# Nanobody mutations at the surface of a Myxococcus YncE family protein

The target was a YncE family protein from Myxococcus, and the sequence used may represent a single domain.

Target sequence: MDPRFSARGPGMSAVGPAGIALAPDGSTLVINTFGPGRLFVIRPGTRGQGPSVREVSLPRRLENPDGMRFAPDGRLLLVEGATRSGDGRLVRIDVLGKSRGAKVLEVLASGMESPVNLTVSDEGTVWVTEARLRDRILRGPEAALPQVFWVASLPLPR

Starting nanobody (VHH): EVQLLESGGGLVQPGGSLRLSCAASGRSISDYDMAWFRQAPGKERELVSEITTDGDISYADSVKGRFTISRDNSKNTLYLQMNSLKPEDTAVYYCNAIKYRGRKGDPYWGQGTLVTVSS

In silico complex, binder last:
Amino acid sequence: MDPRFSARGPGMSAVGPAGIALAPDGSTLVINTFGPGRLFVIRPGTRGQGPSVREVSLPRRLENPDGMRFAPDGRLLLVEGATRSGDGRLVRIDVLGKSRGAKVLEVLASGMESPVNLTVSDEGTVWVTEARLRDRILRGPEAALPQVFWVASLPLPR
Amino acid sequence: EVQLLESGGGLVQPGGSLRLSCAASGRSISDYDMAWFRQAPGKERELVSEITTDGDISYADSVKGRFTISRDNSKNTLYLQMNSLKPEDTAVYYCNAIKYRGRKGDPYWGQGTLVTVSS
């Protein structure tokens, strides 16, 4: 099968996607856009139907969402790079839950330095890379790259 | 590319008000996430307020309730109304515009306008 397909839906613009995660069902995708920060659920097409794209309703725009991973309990974890505010966050969202209306954004950690990506163990430990790239994004390629980055960990609350 | 020019800075007493303007040319500000930053002597540049292309507005905690960001697309101008000014608001204030493609951002900055709050 050709792994490339196009997806279109209401509210998708010519902005560039950043993060992607595969849901536990093995076929549903979540993608984000970096700015303005939005989330989309994509279900690949089936017989006679093309792919579906649905924007996730959120109580606020995400600030530069980036890496994403589904936790063992089926909820989505993502990082907000927070380019302008500098307040990088790790967030949990029940993005595939059946509730109507805007999804709840649960902030699990804040004050992170340009978090970029994450992973989560089966035991519920979250590991996050803090790339410290705020200056580079704000000032462009003339800004010095950091010489040190951080890897943070925290237990995933129930 | 967009060019940004700030104005409206000056010397003001504590408790006073100023309105900053950022006149844009070359491109419409409606295409960009717009923001005000400030930099006090010896400190890093910090975000003061942001208005995104889809109209979401945010403020730093230190200025909430005192500062108001707005834009007028017909005049291609971003504003910052600063009320109840305090000496700690003394800084050079910068206008910023950024447009993202993926994680790549193309930032544009004005030259800054000085605000001094002192008795």
């Amino acid at each position: 099968m050709d792994p490339r397909f196009s997806a279109r839906g209401p509210g998708m613009s010519a902005v560039g996607p950043a993060g992607i995660a595969l849901a536990p069902d093995g076929s549903t995708l979540v993608i984000n856009t970096f700015g303005p920060g939005r989330l989309f659920v994509i279900r690949p097409g089936t017989r006679g139907q093309g792919p579906s794209v649905r924007e996730v309703s959120l109580p606020r725009r995400l600030e530069n969402p980036d890496g994403m991973r589904f936790a063992p309990d089926g909820r989505l974890l993502l990082v907000e790079g927070a380019t302008r505010s500098g307040d990088g966050r790790l967030v949990r969202i029940d993005v595939l839950g059946k509730s109507r209306g805007a999804k709840v954004l649960e902030v699990l950690a804040s004050g992170m330095e340009s978090p970029v990506n994450l992973t989560v163990s089966d035991e519920g430990t979250v590991w996050v890379t803090e790339a410290r790239l705020r200056d580079r994004i704000l000032r462009g390629p003339e800004a010095a790259l950091p010489q040190v980055f951080w890897v943070a960990s925290l237990p995933l609350p129930r | 590319e967009v060019q940004l020019l700030e104005s409206g800075g000056g010397l003001v007493q504590p408790g006073g008000s100023l309105r900053l303007s950022c006149a844009a040319s070359g491109r419409s500000i409606s295409d960009y996430d717009m923001a005000w930053f400030r930099q006090a002597p010896g400190k890093e540049r910090e975000l003061v307020s942001e208005i995104t292309t889809d109209g979401d507005i945010s403020y730093a905690d230190s200025v909430k309730g005192r500062f108001t960001i707005s834009r007028d697309n017909s005049k291609n101008t971003l504003y910052l109304q600063m009320n109840s000014l305090k000496p700690e608001d003394t800084a050079v204030y910068y206008c910023n515009a950024i447009k993202y493609r993926g994680r790549k951002g193309d930032p544009y900055w004005g030259q800054g306008t000085l605000v001094t709050v002192s008795s």

The site consisted largely of target loops, including Val15–Pro17, Phe34–Pro36, Arg61–Asn64 and Thr83–Ser85, together with strand residues such as Arg38 and Asp66 and a helical stretch around Leu138. Numbering is sequential along each chain rather than by an antibody scheme.

All structures and outcomes here were computed, and no affinity was measured. Each mutant was built on the incumbent, the best design up to that point, and compared with it. Mutations always refer to the binder.

## CDR1, CDR3 and their surroundings

Relative to the starting design, p.Asp33Asn + p.Arg101Ile was predicted to favor complex formation. In CDR1, Asn33 kept the backbone hydrogen bond to target Arg84 and added one to the backbone of target Gly35, plausibly because an amide can donate where a carboxylate cannot. In CDR3, Arg101 had only grazed target Val15, and Ile101 found no steady partner. Binder Pro107 also reached target Gly140. Although neither mutation could be credited alone, both were carried forward.

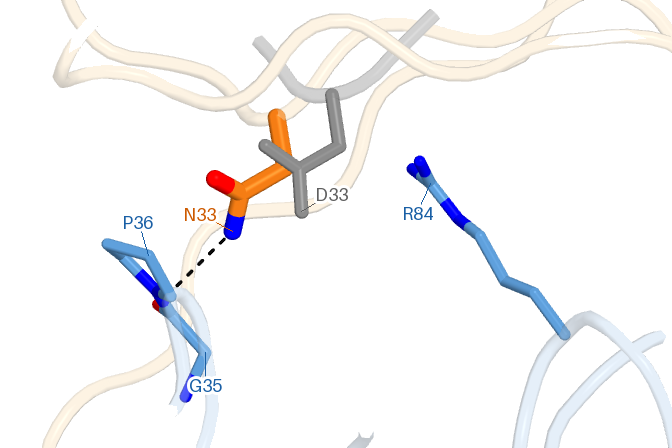
p.Asp33Asn near target Gly35, Pro36 and Arg84, with the old side chain gray, the new one orange and target residues blue. Only one of the repeated predictions is pictured each time, with dashes for its possible hydrogen bonds; some don't hold up in repeat predictions, and the text doesn't count them.

With p.Ser58Leu + p.Pro107Thr, predicted binding went down. Binder Ser58, in CDR2, had hydrogen-bonded to target Arg61, while Pro107, in CDR3, had rested against target Leu138 and Gly140. The mutant could not be placed reliably. Losing either the serine hydroxyl or the rigid proline ring might have been responsible, and the incumbent stayed.

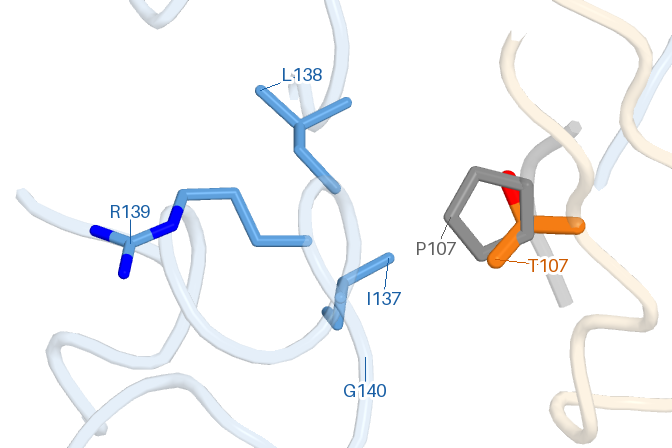
p.Pro107Thr beside target Ile137, Leu138, Arg139 and Gly140.

When the binder carried p.Ala35Glu + p.Gly102Val, its expected affinity fell sharply. Binder Ala35 had lain against target Arg84, and Gly102 had skimmed target Gly16, Pro17 and Phe34. No dependable pose emerged. Glutamate might seem a natural partner for arginine, but it may not have fitted the space of an alanine, and valine may equally have strained CDR3. Neither was kept.

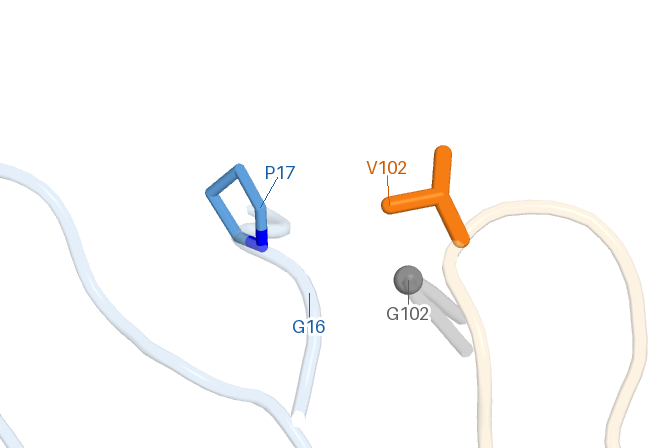
p.Gly102Val near target Gly16 and Pro17, with the mutant laid onto the earlier design's pose.

## CDR1 and CDR2 around target Pro36

For p.Asn33Leu + p.Asp54Glu, the computed binding call was about unchanged. Leu33 exchanged the hydrogen bonds of asparagine for nonpolar contact with target Gly35 and Pro36. In CDR2, Glu54 left Pro36 but formed salt bridges to both target Arg38 and Arg61, whereas Asp54 had bridged only Arg38 in the incumbent. Binder Asp56 also paired with Arg61, and Pro107 lost target Gly140. Gains and losses may have cancelled, and the incumbent was retained.

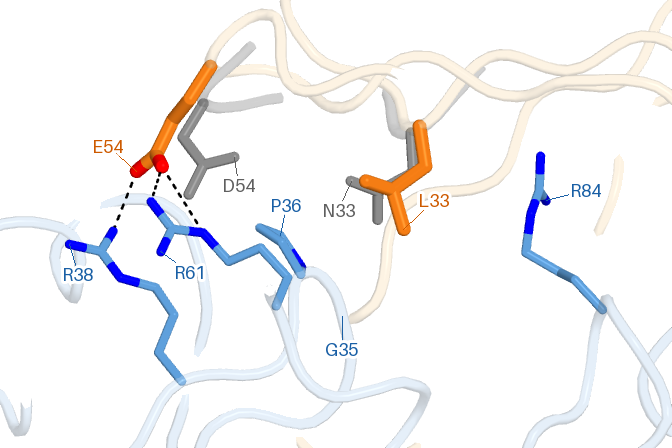
p.Asn33Leu + p.Asp54Glu among target Gly35, Pro36, Arg38, Arg61 and Arg84.

Compared with the incumbent, p.Met34Asp + p.Thr52Tyr appeared to favor the modelled complex. Binder residue 34 had only marginal contact with target Arg84 before and after. In CDR2, Thr52 had touched target Pro36 and Arg61, while Tyr52 lay against Pro36 only. Binder Asp54 gained contact with target Arg38, although Glu50 came near the like-charged target Glu63. Aromatic rings often sit well on proline, but the contacts did not clearly explain the gain. Both mutations entered the incumbent.

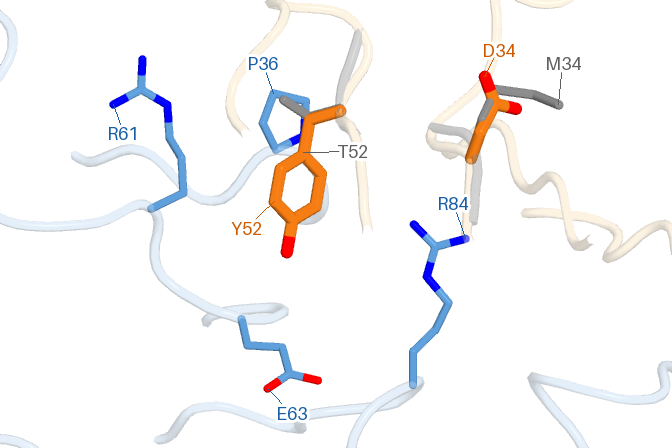
p.Met34Asp + p.Thr52Tyr with target Pro36, Arg61, Glu63 and Arg84.

## CDR3 at target Asp66 and Leu138

Introducing p.Asn33Glu + p.Arg103Trp sent predicted binding steeply down. Binder Arg103 had lain along target Ala18, Phe34 and Asp66, forming a salt bridge with the last. Trp103 kept only Phe34, as a neutral ring cannot replace that charge pair. Glu33 held the backbone bond to target Arg84 but lost the bond to Gly35. Binder Asp54 also let go of target Pro36 and Arg38, although Asp56 gained a salt bridge to Arg61. Either mutation could have contributed, and both were dropped.

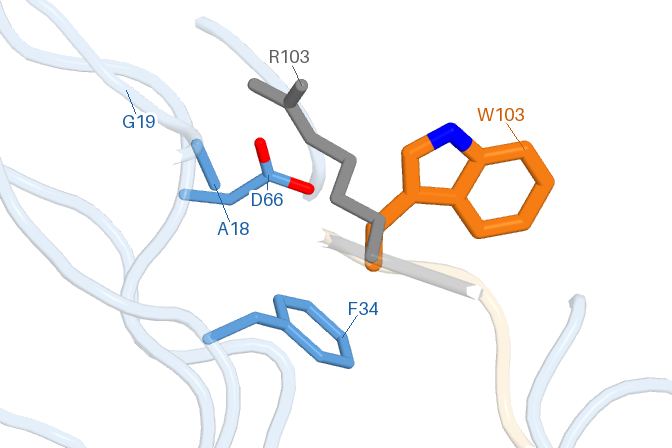
p.Arg103Trp facing target Ala18, Gly19, Phe34 and Asp66.

Once the binder carried p.Pro107Arg, its computed affinity fell markedly. Pro107 had sat against target Leu138, Arg139 and Gly140. Arginine retained these neighbors and added Ile137, hydrogen-bonding to its backbone. Elsewhere, however, binder Glu50 lost its packing against target Arg84, Asp54 lost its packing against Arg38, and Gly102 lost a backbone bond to Val15. Proline may have been holding CDR3 in a shape that suited the wider interface. The mutation was discarded.

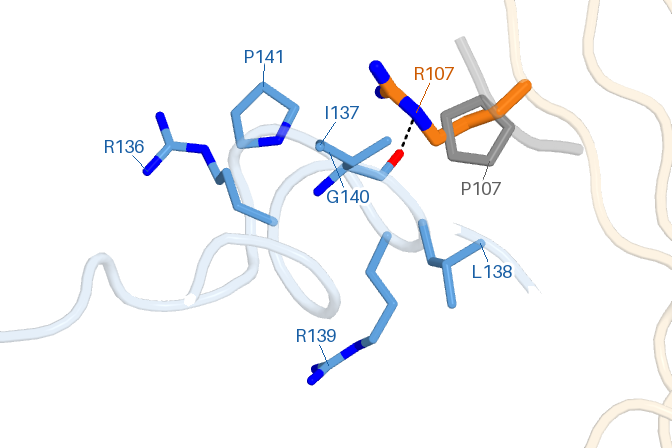
p.Pro107Arg along the target stretch from Arg136 to Pro141.

For p.Pro107Gln, the predicted call was weakened binding. Gln107 left the target Leu138–Gly140 patch and hydrogen-bonded to target Arg84, which lost contacts with binder Asn33, Ala35 and Leu47. Framework Glu44 gained a salt bridge to target Arg134 and contact with Leu138, but approached the like-charged Asp135. Every replacement tried at position 107 had thus accompanied a decline, consistent with a structural role for proline, which was retained.

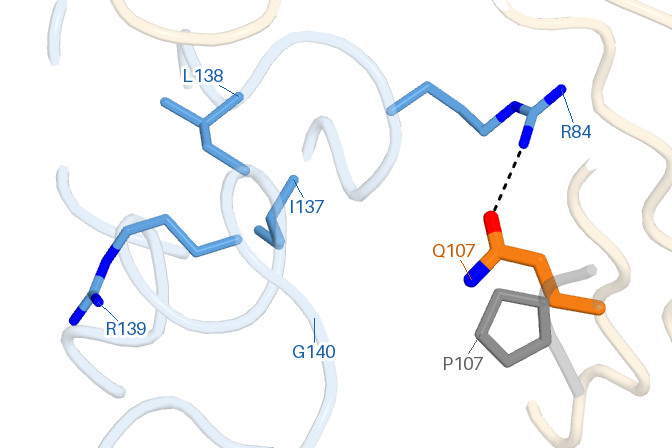
p.Pro107Gln with target Arg84 and Ile137–Gly140.

Against the incumbent, p.Asp54Glu + p.Arg103His was predicted to disfavor complex formation. Glu54 reproduced the contacts of aspartate with target Pro36, Arg38 and Arg61, and binder Asp56 gained a salt bridge to Arg61. His103 still touched target Phe34 and Asp66, but it lost Ala18 and offered Asp66 a hydrogen bond in place of a salt bridge. The backbone bond from binder Gly102 to target Val15 also disappeared. The shorter, mostly neutral histidine was the likelier cause, although it was not tested alone. Neither mutation was adopted.

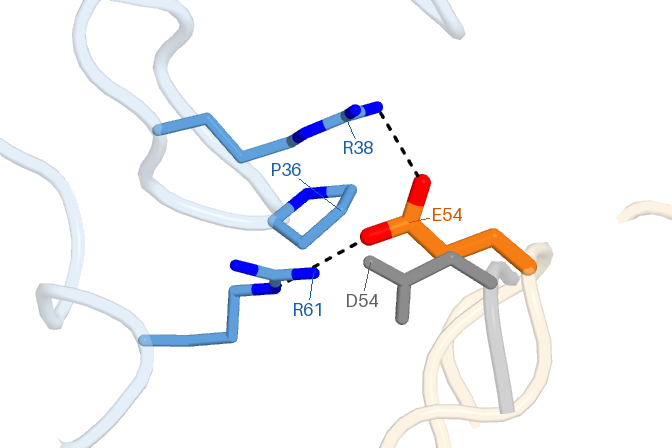
p.Asp54Glu beside target Pro36, Arg38 and Arg61.

## CDR3 near target Arg84, Phe34 and Val15

With p.Asn96Gly + p.Tyr100Phe, modelled binding dropped substantially. Binder Asn96 had hydrogen-bonded to target Arg84, and Tyr100 had covered target Phe34 and Gly35. Glycine removed the bonding side chain, while phenylalanine kept the ring without its hydroxyl. The resulting pose was too uncertain to show which loss mattered, and the pair was set aside.

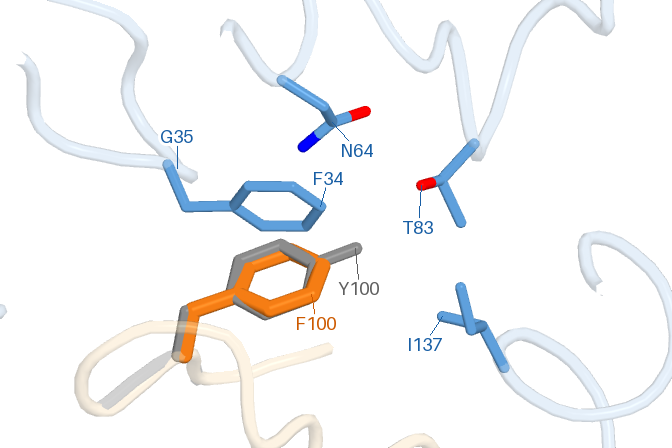
p.Tyr100Phe among target Phe34, Gly35, Asn64, Thr83 and Ile137.

In a binder bearing p.Ile101Met, expected affinity fell. Methionine settled against target Val15, which isoleucine had only brushed. In CDR2, however, binder Asp54 lost its packing and salt bridge with target Arg38, while Asp56 gained a salt bridge to Arg61. The extra nonpolar contact apparently brought no net benefit, although its link to the CDR2 changes was unclear. Ile101 stayed.

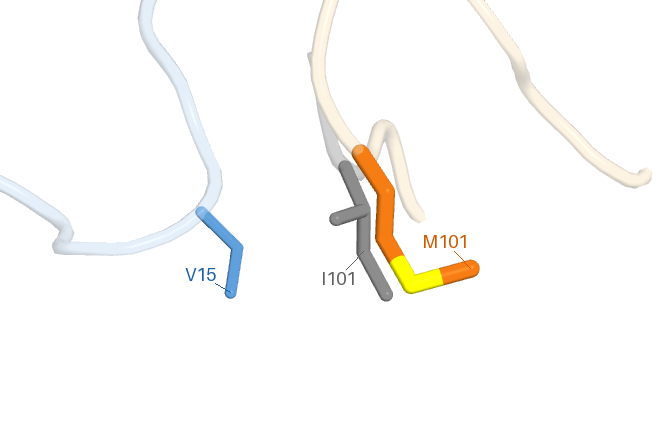
p.Ile101Met next to target Val15.

The computed call for p.Asn96Asp + p.Tyr100Glu was greatly weakened binding. Aspartate might have paired with target Arg84, the partner of binder Asn96, but glutamate removed the ring that had covered target Phe34 and Gly35. No trustworthy arrangement was obtained, and neither mutation was kept. Because positions 96 and 100 were only changed together, their contributions remained unresolved.

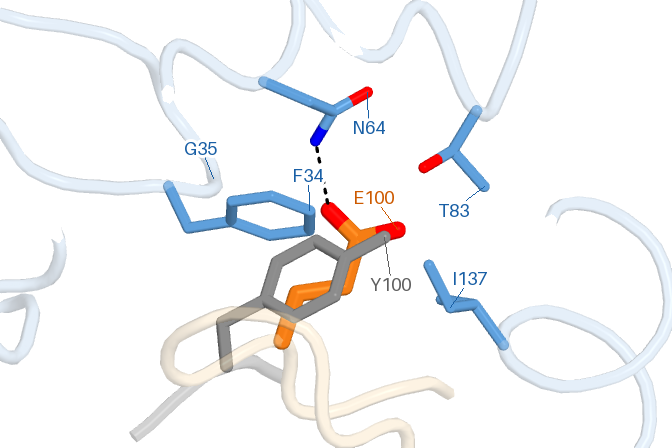
p.Tyr100Glu among target Phe34, Gly35, Asn64, Thr83 and Ile137.

## Loop positions around target Arg61 and Arg84

Relative to the incumbent, p.Asp34Met + p.Asp56Ile seemed to leave predicted complex formation unaffected. The restored binder Met34 made a backbone hydrogen bond to target Arg84, and Ile56 lay against target Arg61 as aspartate had. Binder Glu50 and Ile98 lost packing against Arg84, as did Asp54 against target Arg38. The result suggested that position 56 did not need a charge, but the incumbent stood.

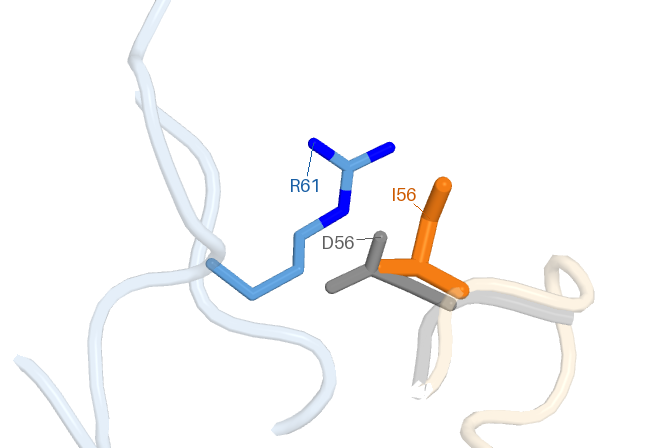
p.Asp56Ile beside target Arg61.

Making p.Asn33Tyr + p.Gly102Ile lowered predicted binding severely. Binder Asn33 had hydrogen-bonded to target Gly35 and Arg84, and Gly102 had made a backbone-to-backbone bond with target Val15. The mutant had no well-defined pose. Both mutations added bulk close to the target backbone, so crowding at either position was plausible. They were not carried forward.

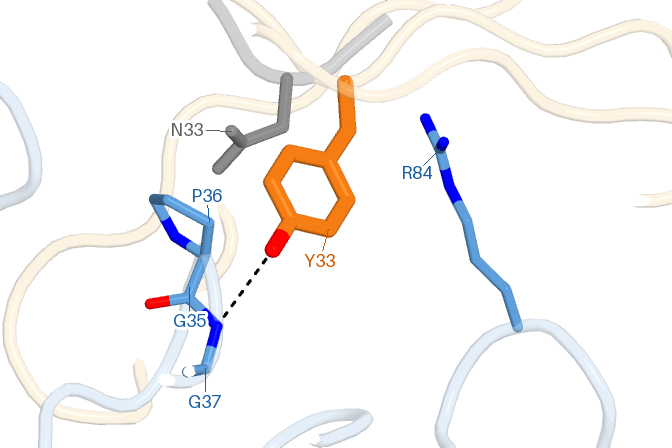
p.Asn33Tyr near target Gly35, Pro36, Gly37 and Arg84.

When the binder bore p.Asn33Lys + p.Ala35Pro, its expected affinity fell far below the incumbent's. Both original residues had contacted target Arg84, and the new complex could not be modelled with confidence. Lysine may have been repelled by that arginine, or proline, lacking a backbone NH, may have disturbed the strand leaving CDR1. Both were discarded.

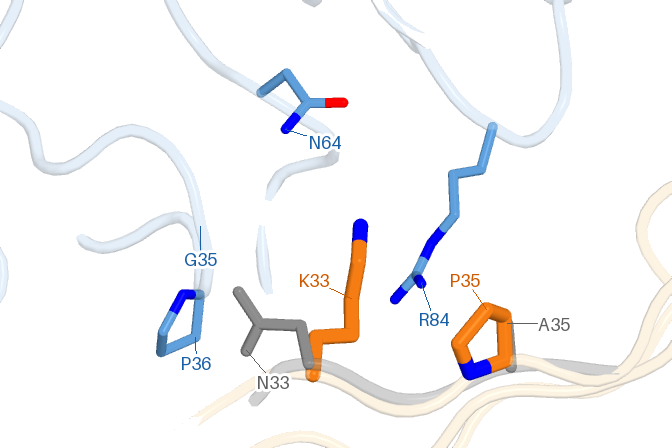
p.Asn33Lys + p.Ala35Pro near target Gly35, Pro36, Asn64 and Arg84, with the mutant laid onto the earlier design's pose.

For p.Asp56Ala, the predicted call was improved binding. Binder Ala56 touched target Arg61 just as aspartate had, and the only other change was that Asp54 lost its packing against target Arg38. These contacts did not explain the gain. One possibility was that alanine avoided the cost of desolvating an acid with no steady salt bridge, without adding the bulk of isoleucine. This mutant became the incumbent.

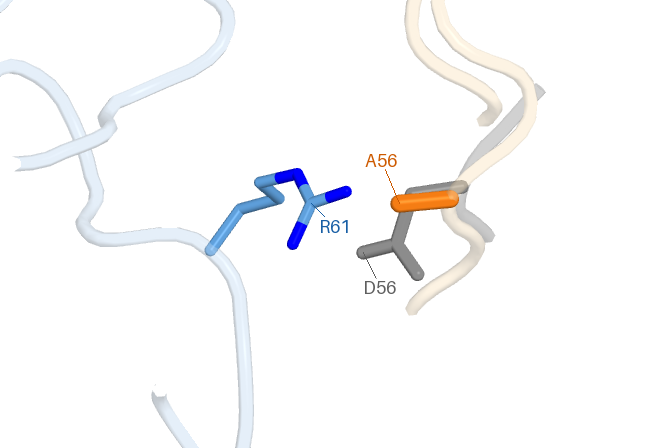
p.Asp56Ala beside target Arg61.

Against that incumbent, p.Asp54Ser + p.Gly102Leu was predicted to disfavor complex formation strongly. Binder Asp54 had touched target Pro36 and formed salt bridges with Arg38 and Arg61, which neutral serine could not do. Gly102 had passed lightly over target Gly16, Pro17 and Phe34, where leucine may have lacked room. No reliable pose was found to separate these explanations, and neither mutation was retained.

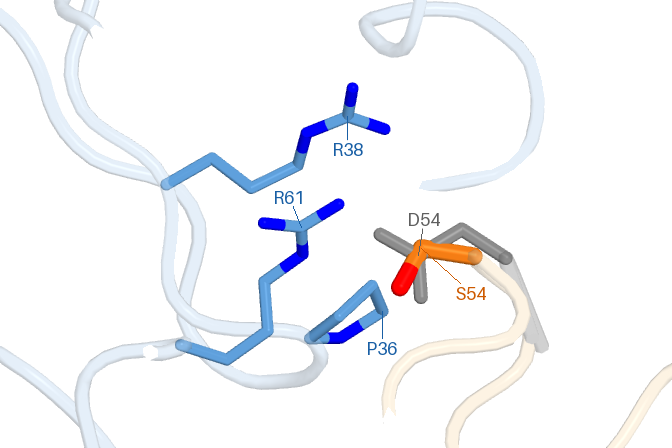
p.Asp54Ser near target Pro36, Arg38 and Arg61, with the mutant laid onto the earlier design's pose.

## The interface as a whole

The best design carried p.Asp33Asn + p.Met34Asp + p.Thr52Tyr + p.Asp56Ala + p.Arg101Ile. Its interface was modelled with confidence, and its predicted binding was far better than that of the starting nanobody.

Final sequence: EVQLLESGGGLVQPGGSLRLSCAASGRSISDYNDAWFRQAPGKERELVSEIYTDGAISYADSVKGRFTISRDNSKNTLYLQMNSLKPEDTAVYYCNAIKYIGRKGDPYWGQGTLVTVSS

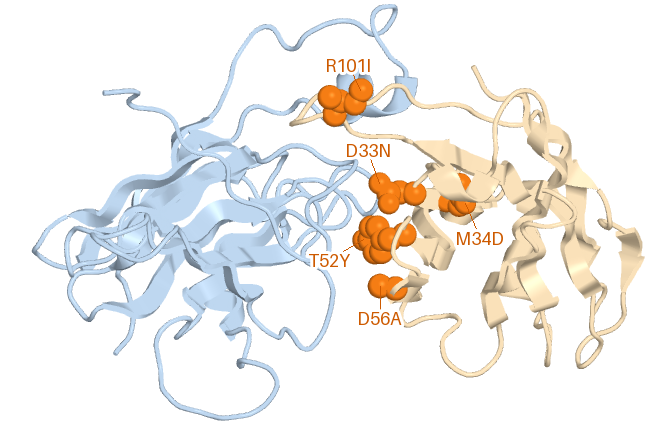
The whole final complex, with the target pale blue, the binder pale orange and side chains that differ from the start shown as orange spheres.

The predictions favored a binder that enclosed target Arg84. Binder Glu50 supplied a salt bridge, Asn33 and Asn96 supplied hydrogen bonds, and Ala35, Phe37, Leu47 and Ile98 formed nonpolar walls. Around this center they favored an acid at binder position 54 for target Arg38 and Arg61, a small neutral residue at 56, and arginine at 103 for target Asp66. Tyrosines at 52 and 100 covered target Pro36 and Phe34–Gly35, respectively, while Pro107 and Trp109 met target Leu138.

The clearest changes to avoid, each tested alone, were arginine or glutamine at position 107 and methionine at 101. Evidence from paired mutations also argued against enlarging Gly102 or Ala35, replacing Arg103, changing Asn96 and Tyr100 together, or placing a charged or aromatic residue at 33. Overall, the predictions favored preserving the shape of CDR3 and the existing charge pairs over adding a local contact at their expense.